# A minibinder interface with a bacterial cupin domain

The target is a bacterial cupin type-2 domain-containing protein.

Target sequence: MKFENLFAPANTPTTDEVFEKLLSTSHFTLERIISTGQATPPGEWYNQEQDEWVILLSGSAGLLFEAQDTIQVLRPGDYVHIPAHLRHRVEWTDSSQPPVWLALHYKKTSPDN

Starting binder sequence: DEEEEEAEELLAKVFIAVLEYMKEGVAEGKIKSERDKKVAKMILKAFKKQVPDDPEVNELADEVEKMIDQN

All structures and binding effects described here are computed predictions, not experimental measurements.

## The end of helix 2 and the binder's N-terminus

The first mutant, Gln50Tyr, alters a residue in binder helix 2 that hydrogen-bonds to target Trp53 and lies against both that ring and target Tyr79. It scores far below the starting design, which remains the baseline. No reliable binding pose emerges, perhaps because a rigid phenol cannot fit here while preserving the hydrogen bond.

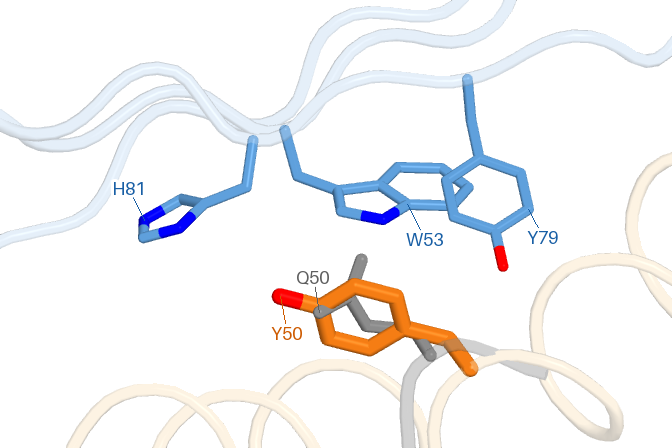
Gln50Tyr beside target Trp53, Tyr79 and His81, with the old side chain gray, the new one orange and target residues blue. Dashes in these pictures mark polar contacts in a single prediction; only those that persist from model to model count as bonds in the text.

Glu3Leu changes a position early in binder helix 1 that has no persistent contact with the target. The change is predicted to be neutral and is not kept. Leucine finds no partner either, which probably explains why losing the charge matters so little.

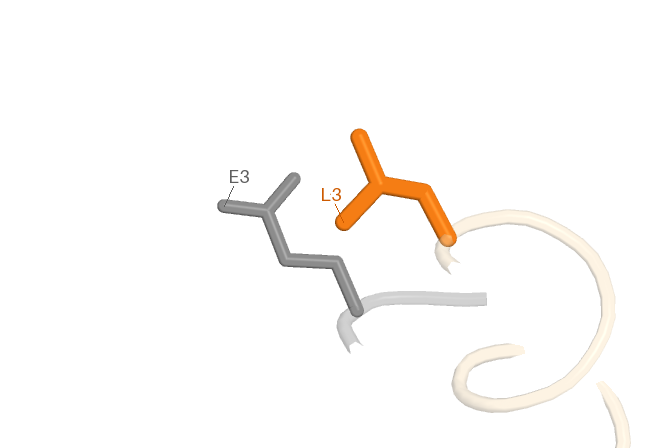
Glu3Leu, with the old binder superposed on the new pose and no target residue near enough to draw.

## The hydrophobic face of helix 1

Glu3Leu/Phe15Tyr/Val18Trp/Lys30Leu combines that change with three at the interface. Binder Phe15 rests on target Trp53 and Leu104, binder Val18 on target Phe28 and Leu104, and the binder's loop residue Lys30 on target Phe3. The modelled interaction gets much weaker, and the mutant cannot be placed with confidence. Since Glu3Leu is neutral alone, suspicion falls on the others: an added hydroxyl or a bulky indole could disrupt this close nonpolar fit.

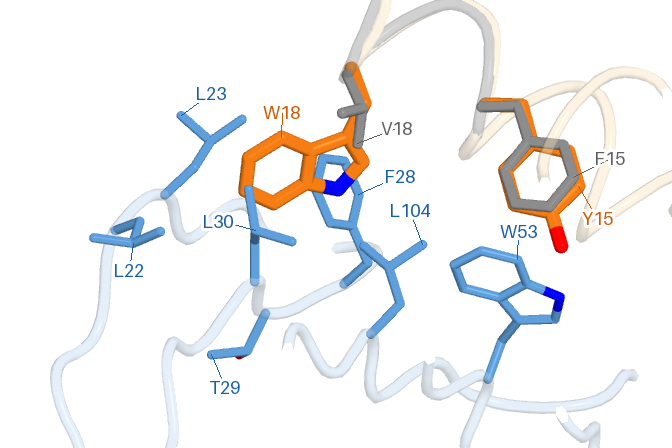
Val18Trp and Phe15Tyr near target Phe28, Leu30, Trp53 and Leu104, with the mutant superposed on the earlier pose.

Val18Ser/Glu28Gln/Asp36Ser/Ala46Gly again replaces binder Val18, along with Ala46, which meets target Trp53 and Tyr79. Binder Asp36 only grazes target residues 5 to 7, and binder Glu28 has no regular partner. The combination is predicted to be strongly deleterious and yields no dependable pose. Serine at 18 removes nonpolar surface and glycine tends to destabilize helices, but neither effect is isolated.

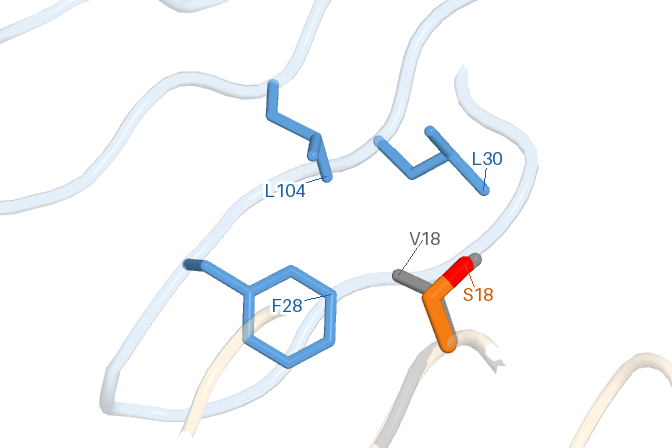
Val18Ser near target Phe28, Leu30 and Leu104, with the mutant superposed on the earlier pose.

## Helix 2 beside target Tyr79

Lys49Glu reverses the charge of a binder side chain lying along target Tyr79. This mutant scores level with the baseline and is set aside. Glutamate hydrogen-bonds to Tyr79, while binder Met22 reaches target Phe3 and binder Val18 loses target Phe28. The position appears to accept either charge.

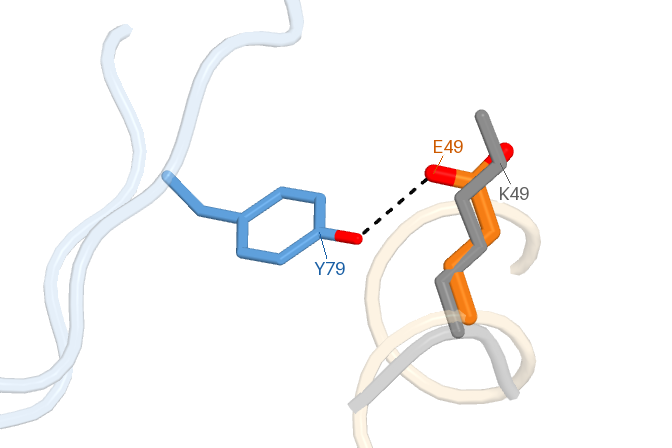
Lys49Glu next to target Tyr79.

Gln50Met returns to the binder glutamine that bonds to target Trp53 and touches Tyr79. The modelled interaction weakens, though less severely than with tyrosine, and the pose is again uncertain. Methionine is similar in size to glutamine but is a poor hydrogen-bond partner, suggesting that the polar contact matters.

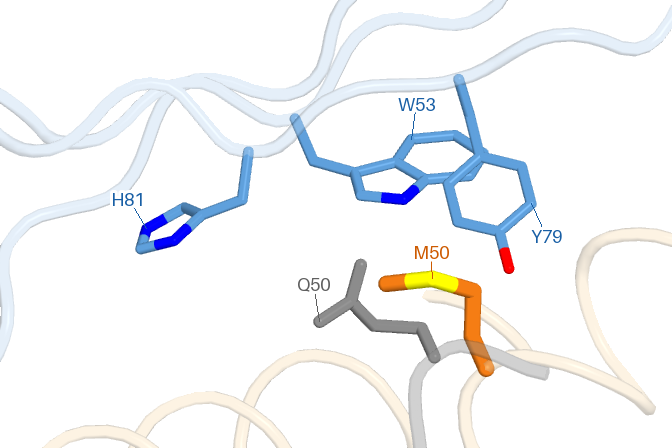
Gln50Met among target Trp53, Tyr79 and His81.

## Around the target's Phe7 loop

Val39Thr swaps a methyl for a hydroxyl where binder helix 2 meets target Phe7 and Leu57. It scores above the baseline and replaces it. Threonine keeps both contacts, probably because it has valine's branched shape. Binder Ile31 and Asp36 now engage Phe7 as Arg35 releases it, and binder Lys30 bonds to the backbone of target Phe3. The benefit may come from this resettling around the target loop.

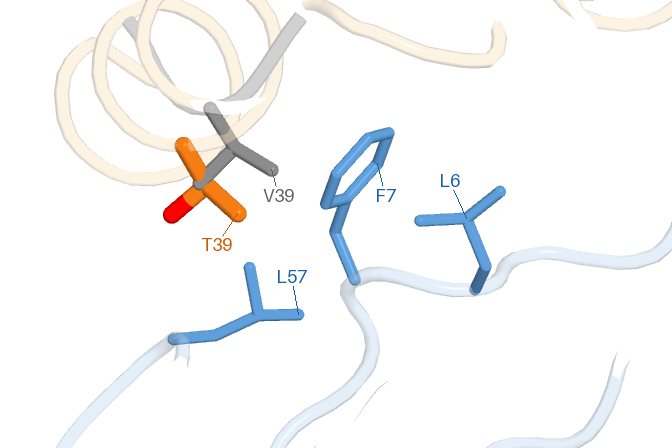
Val39Thr with target Leu6, Phe7 and Leu57.

Ile31Ser changes the binder loop residue that now leans on target Phe7. A large deleterious effect is predicted, with no trustworthy pose. Serine is probably too small and polar to cover the phenyl ring, and it may also leave the binder's own loop poorly supported.

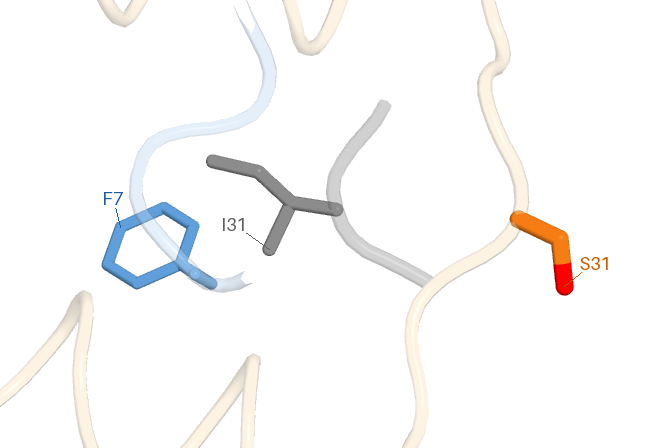
Ile31Ser beside target Phe7, with the mutant superposed on the earlier pose.

Phe15Trp/Tyr21Arg/Lys30Gln/Ile31Leu spans much of the interface. In the baseline, binder Phe15 touches target Trp53 and Leu104, Tyr21 touches target Phe3, Leu23 and Leu30, Lys30 bonds to target Phe3, and Ile31 covers target Phe7. The mutant scores far below the baseline and has no well-defined placement. Putting a charged arginine among hydrophobic residues is one plausible cause, and crowding by tryptophan is another.

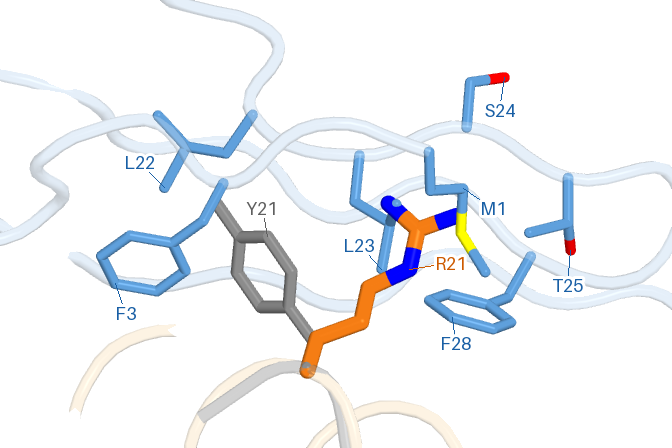
Tyr21Arg near target Phe3, Leu22, Leu23 and Phe28, with the mutant superposed on the earlier pose.

Ala40Val enlarges a binder helix 2 residue that touches target Phe7. The modelled interaction is essentially unchanged, so alanine stays. Valine has no lasting target contact, and binder Lys30 and Ile31 lose theirs, while binder Met22, Arg35 and Thr39 pick up target Phe3, Phe7 and Leu6, respectively. These exchanges seem to cancel.

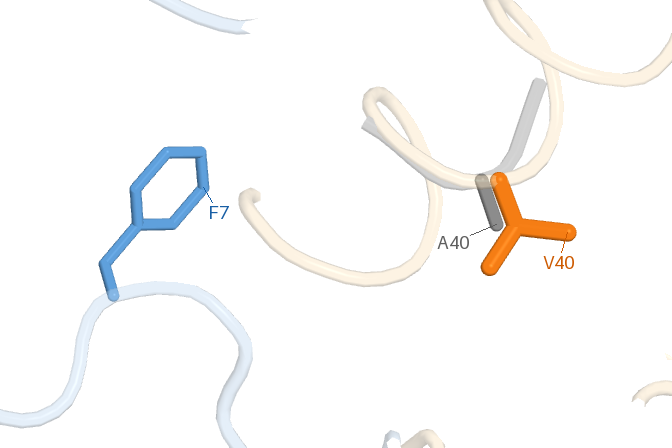
Ala40Val near target Phe7.

Gly25Leu/Asp36Asn pairs a change in binder helix 1, where Gly25 just brushes target Phe3, with one in helix 2, where Asp36 lies against target Phe7. The pair is predicted to be beneficial and becomes the baseline. Leu25 reaches target Asn5 and Phe7, and Asn36 hydrogen-bonds to the Phe7 backbone. Binder Tyr21 also bonds to the backbone of target Leu6, although binder Lys30 loses Phe3 and Ile43 loses Phe7. Leucine adds nonpolar surface, and an amide can donate a hydrogen bond where a carboxylate cannot, so either change could contribute.

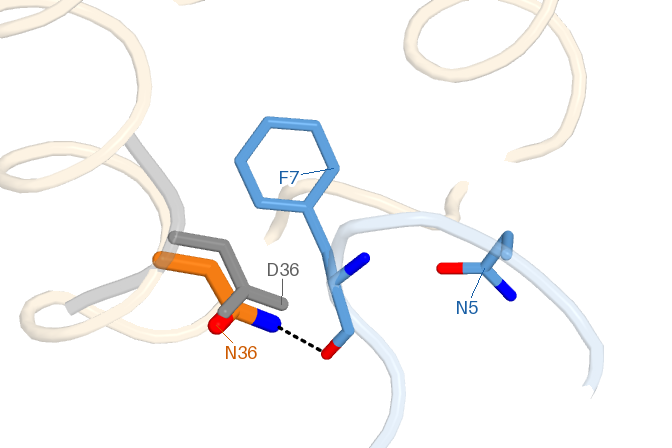
Asp36Asn with target Asn5 and Phe7.

## The side facing target Trp53 and Tyr106

In Ala7Ser/Ile31Val/Lys49Arg/Gln50Ser, the outgoing binder residues are Ala7, which skims target Lys108; Ile31, on target Phe7; Lys49, on target Tyr79; and Gln50, which bonds to target Trp53 and touches Tyr79. The modelled interaction gets stronger, and all four changes are carried forward. Ser50 preserves the hydrogen bond, Val31 and Arg49 keep their predecessors' partners, and Ser7 lightly touches target Asp51. Binder Tyr21 and Ile43 gain target Leu22 and Leu6, respectively. No single change can be credited, but position 50 apparently needs the bond more than it needs glutamine's length.

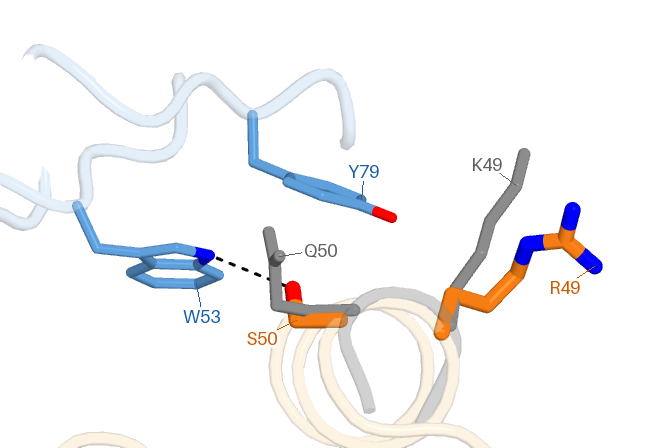
Gln50Ser and Lys49Arg beside target Trp53 and Tyr79.

Leu10Ala shortens a binder helix 1 side chain that contacts target Tyr106 and Lys107. The mutant scores above the baseline and is adopted. Alanine still meets Tyr106 and has target Lys108 as its other neighbor. A methyl group may let the helix sit more comfortably against this segment, although the contacts alone do not establish why.

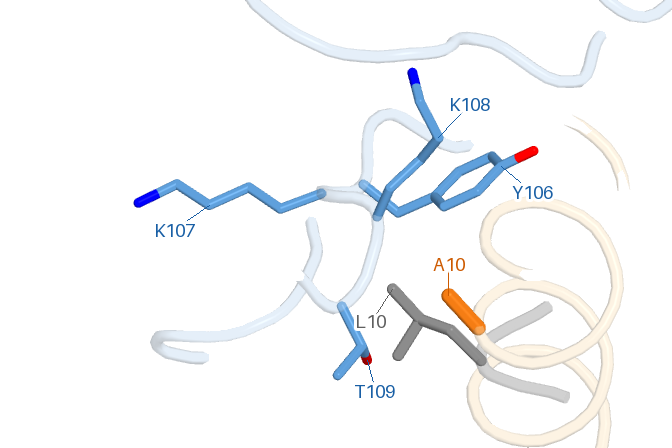
Leu10Ala against target Tyr106, Lys107, Lys108 and Thr109.

## Both helices and the rim of the interface

Glu6Pro/Phe15Tyr/Asn36Val/Met42Thr affects both binder helices. Glu6 grazes target residues 108 to 110, Phe15 sits on target Trp53 and Leu104, Asn36 bonds to the target Phe7 backbone, and Met42 reaches target Leu57, Pro76 and Gly77. The set is predicted to be highly deleterious. Tyr15 gains a hydrogen bond to Trp53 and new bonds appear elsewhere, but Val36 cannot make asparagine's bond, Thr42 retains only glancing contacts, and binder Val18 loses Leu104. Pro6 leaves the target and may distort its helix. The added bonds apparently fail to offset these losses.

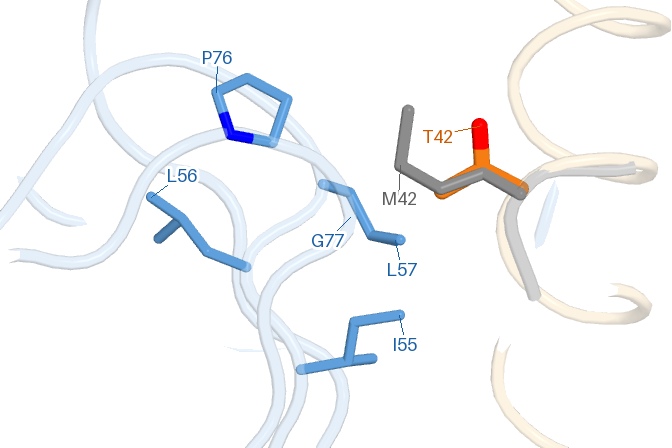
Met42Thr near target Ile55, Leu56, Leu57, Pro76 and Gly77.

Asn36Tyr changes, on its own, the binder residue that touches target Phe7 and bonds to its backbone. The modelled interaction gets weaker, and asparagine is retained. Tyrosine contacts target Phe7 and Ala8 but forfeits the bond, while binder Leu25 loses target Asn5 and Ile43 loses target Leu6. A compact donor seems to suit this loop better than a large ring.

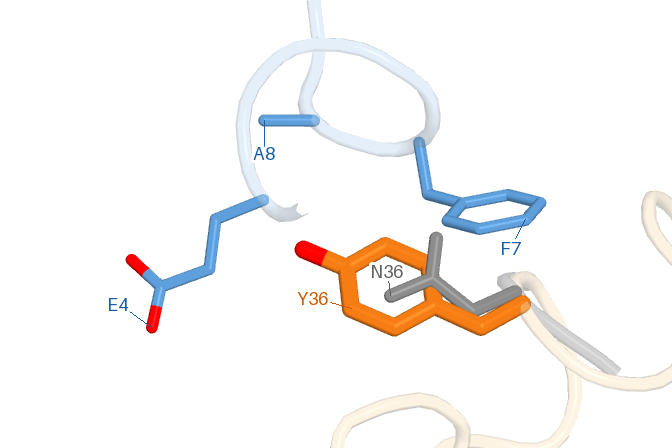
Asn36Tyr with target Glu4, Phe7 and Ala8.

Ser33Thr adds a methyl group to a binder loop residue with no consistent target contact. The predicted effect is neutral, and the baseline stands. Threonine also stays clear of the target, as might be expected for so conservative a change.

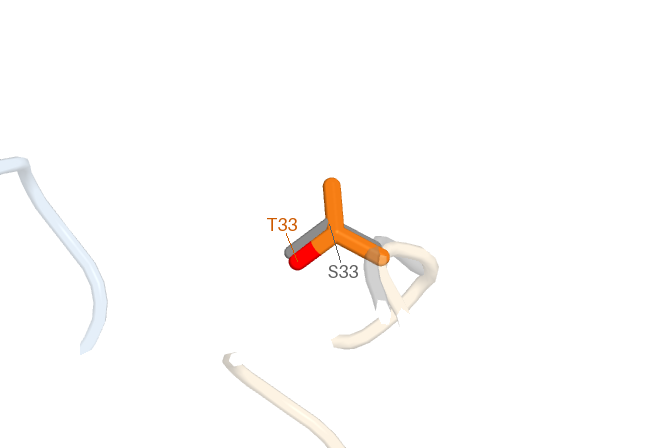
Ser33Thr, with no target residue close enough to draw.

Glu6Ala removes the binder carboxylate that lightly touches target Lys108, Thr109 and Ser110. It scores about the same as the baseline and is not taken up. Alanine only brushes Lys108, and binder Val18 loses target Phe28. The glutamate therefore seems to contribute little, despite the nearby lysine.

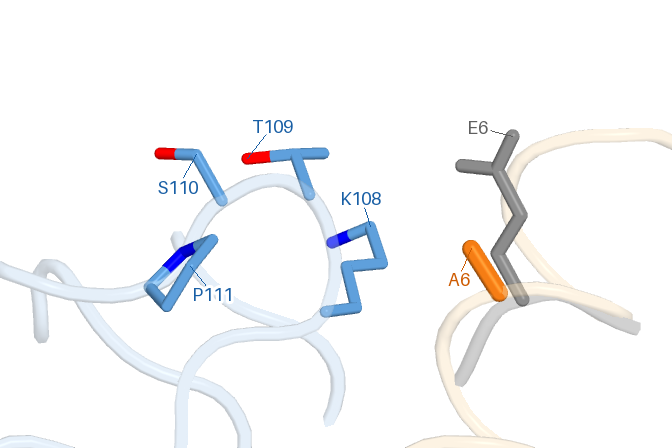
Glu6Ala near target Lys108, Thr109, Ser110 and Pro111.

Val14Ile/Phe15His/Ala40Ile/Ala46Thr alters four nonpolar binder residues. Val14 lies against target Phe28, Leu104 and Tyr106, Phe15 against Trp53 and Leu104, Ala40 against Phe7, and Ala46 against Trp53 and Tyr79. This mutant scores far below the baseline. Ile14 keeps its partners, but His15 loses Leu104, Ile40 loses Phe7, and Thr46 trades Trp53 for target Ile55. Binder Leu25 also parts from the Phe7 loop. Added polarity and bulk probably disturb the fit, though the changes cannot be judged separately.

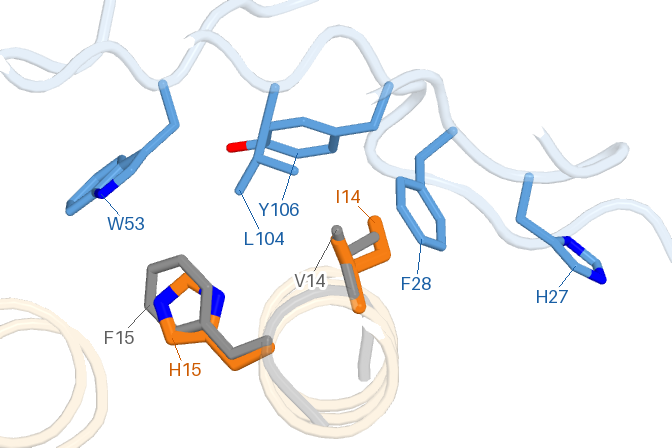
Val14Ile and Phe15His among target His27, Phe28, Trp53, Leu104 and Tyr106.

Glu20Asp/Lys30Tyr/Lys38Arg/Asp54Ser involves binder Lys30, now only in slight contact with target Asn5 and Phe7, and three binder residues without regular target partners. The modelled interaction gets neither stronger nor weaker, and the changes are dropped. Tyr30 settles against Asn5 and binder Glu3 forms a salt bridge with target Lys108, while binder Tyr21 loses its packing against target Leu6. The other three positions remain unengaged, and such peripheral adjustments seem to count for little.

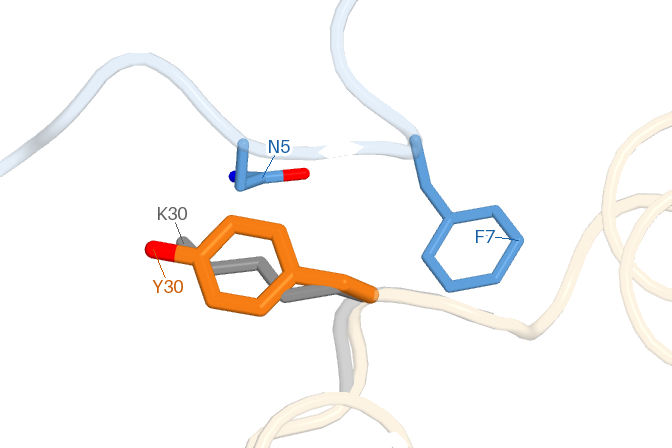
Lys30Tyr beside target Asn5 and Phe7.

## What the target favors

The best design carries Ala7Ser/Leu10Ala/Gly25Leu/Ile31Val/Asp36Asn/Val39Thr/Lys49Arg/Gln50Ser. It scores far above the starting binder, and its interface is predicted with confidence.

Final binder sequence: DEEEEESEEALAKVFIAVLEYMKELVAEGKVKSERNKKTAKMILKAFKRSVPDDPEVNELADEVEKMIDQN

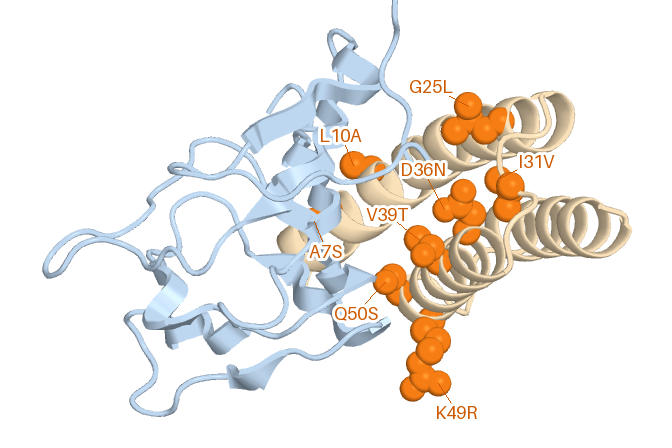
The final complex, with the target pale blue, the binder pale orange and side chains that differ from the start as orange spheres.

The predictions favor a closely fitted hydrophobic core against the target's strands. Binder Leu11, Val14, Phe15, Ala17 and Val18 together cover target Phe28, Leu30, Trp53, Leu104 and Tyr106. From helix 2, Met42, Ile43, Ala46 and Phe47 extend this surface over target Trp53, Leu57, Tyr79 and Leu102. Every mutant that replaces Phe15, Val18 or Ala46 scores far lower, although each also carries other changes.

At the target's N-terminal loop, the models favor surrounding Phe7 with binder Leu25, an aliphatic residue at 31, Thr39 and Ala40, while Tyr21 and Asn36 hydrogen-bond to the loop's backbone. On the opposite side, they prefer alanine to leucine at binder position 10 and a glutamine or serine at 50 that bonds to target Trp53. Binder Ser7 bonds to target Asp51, His81 and Tyr106 in the final model, but its contribution is not isolated.

Binder positions 3, 33 and 49 tolerate the changes tried, and position 6 accepts alanine, with no predicted gain. The predictions argue against serine at 31, tyrosine at 36, tyrosine or methionine at 50 and, more tentatively, added bulk or polarity in the hydrophobic core.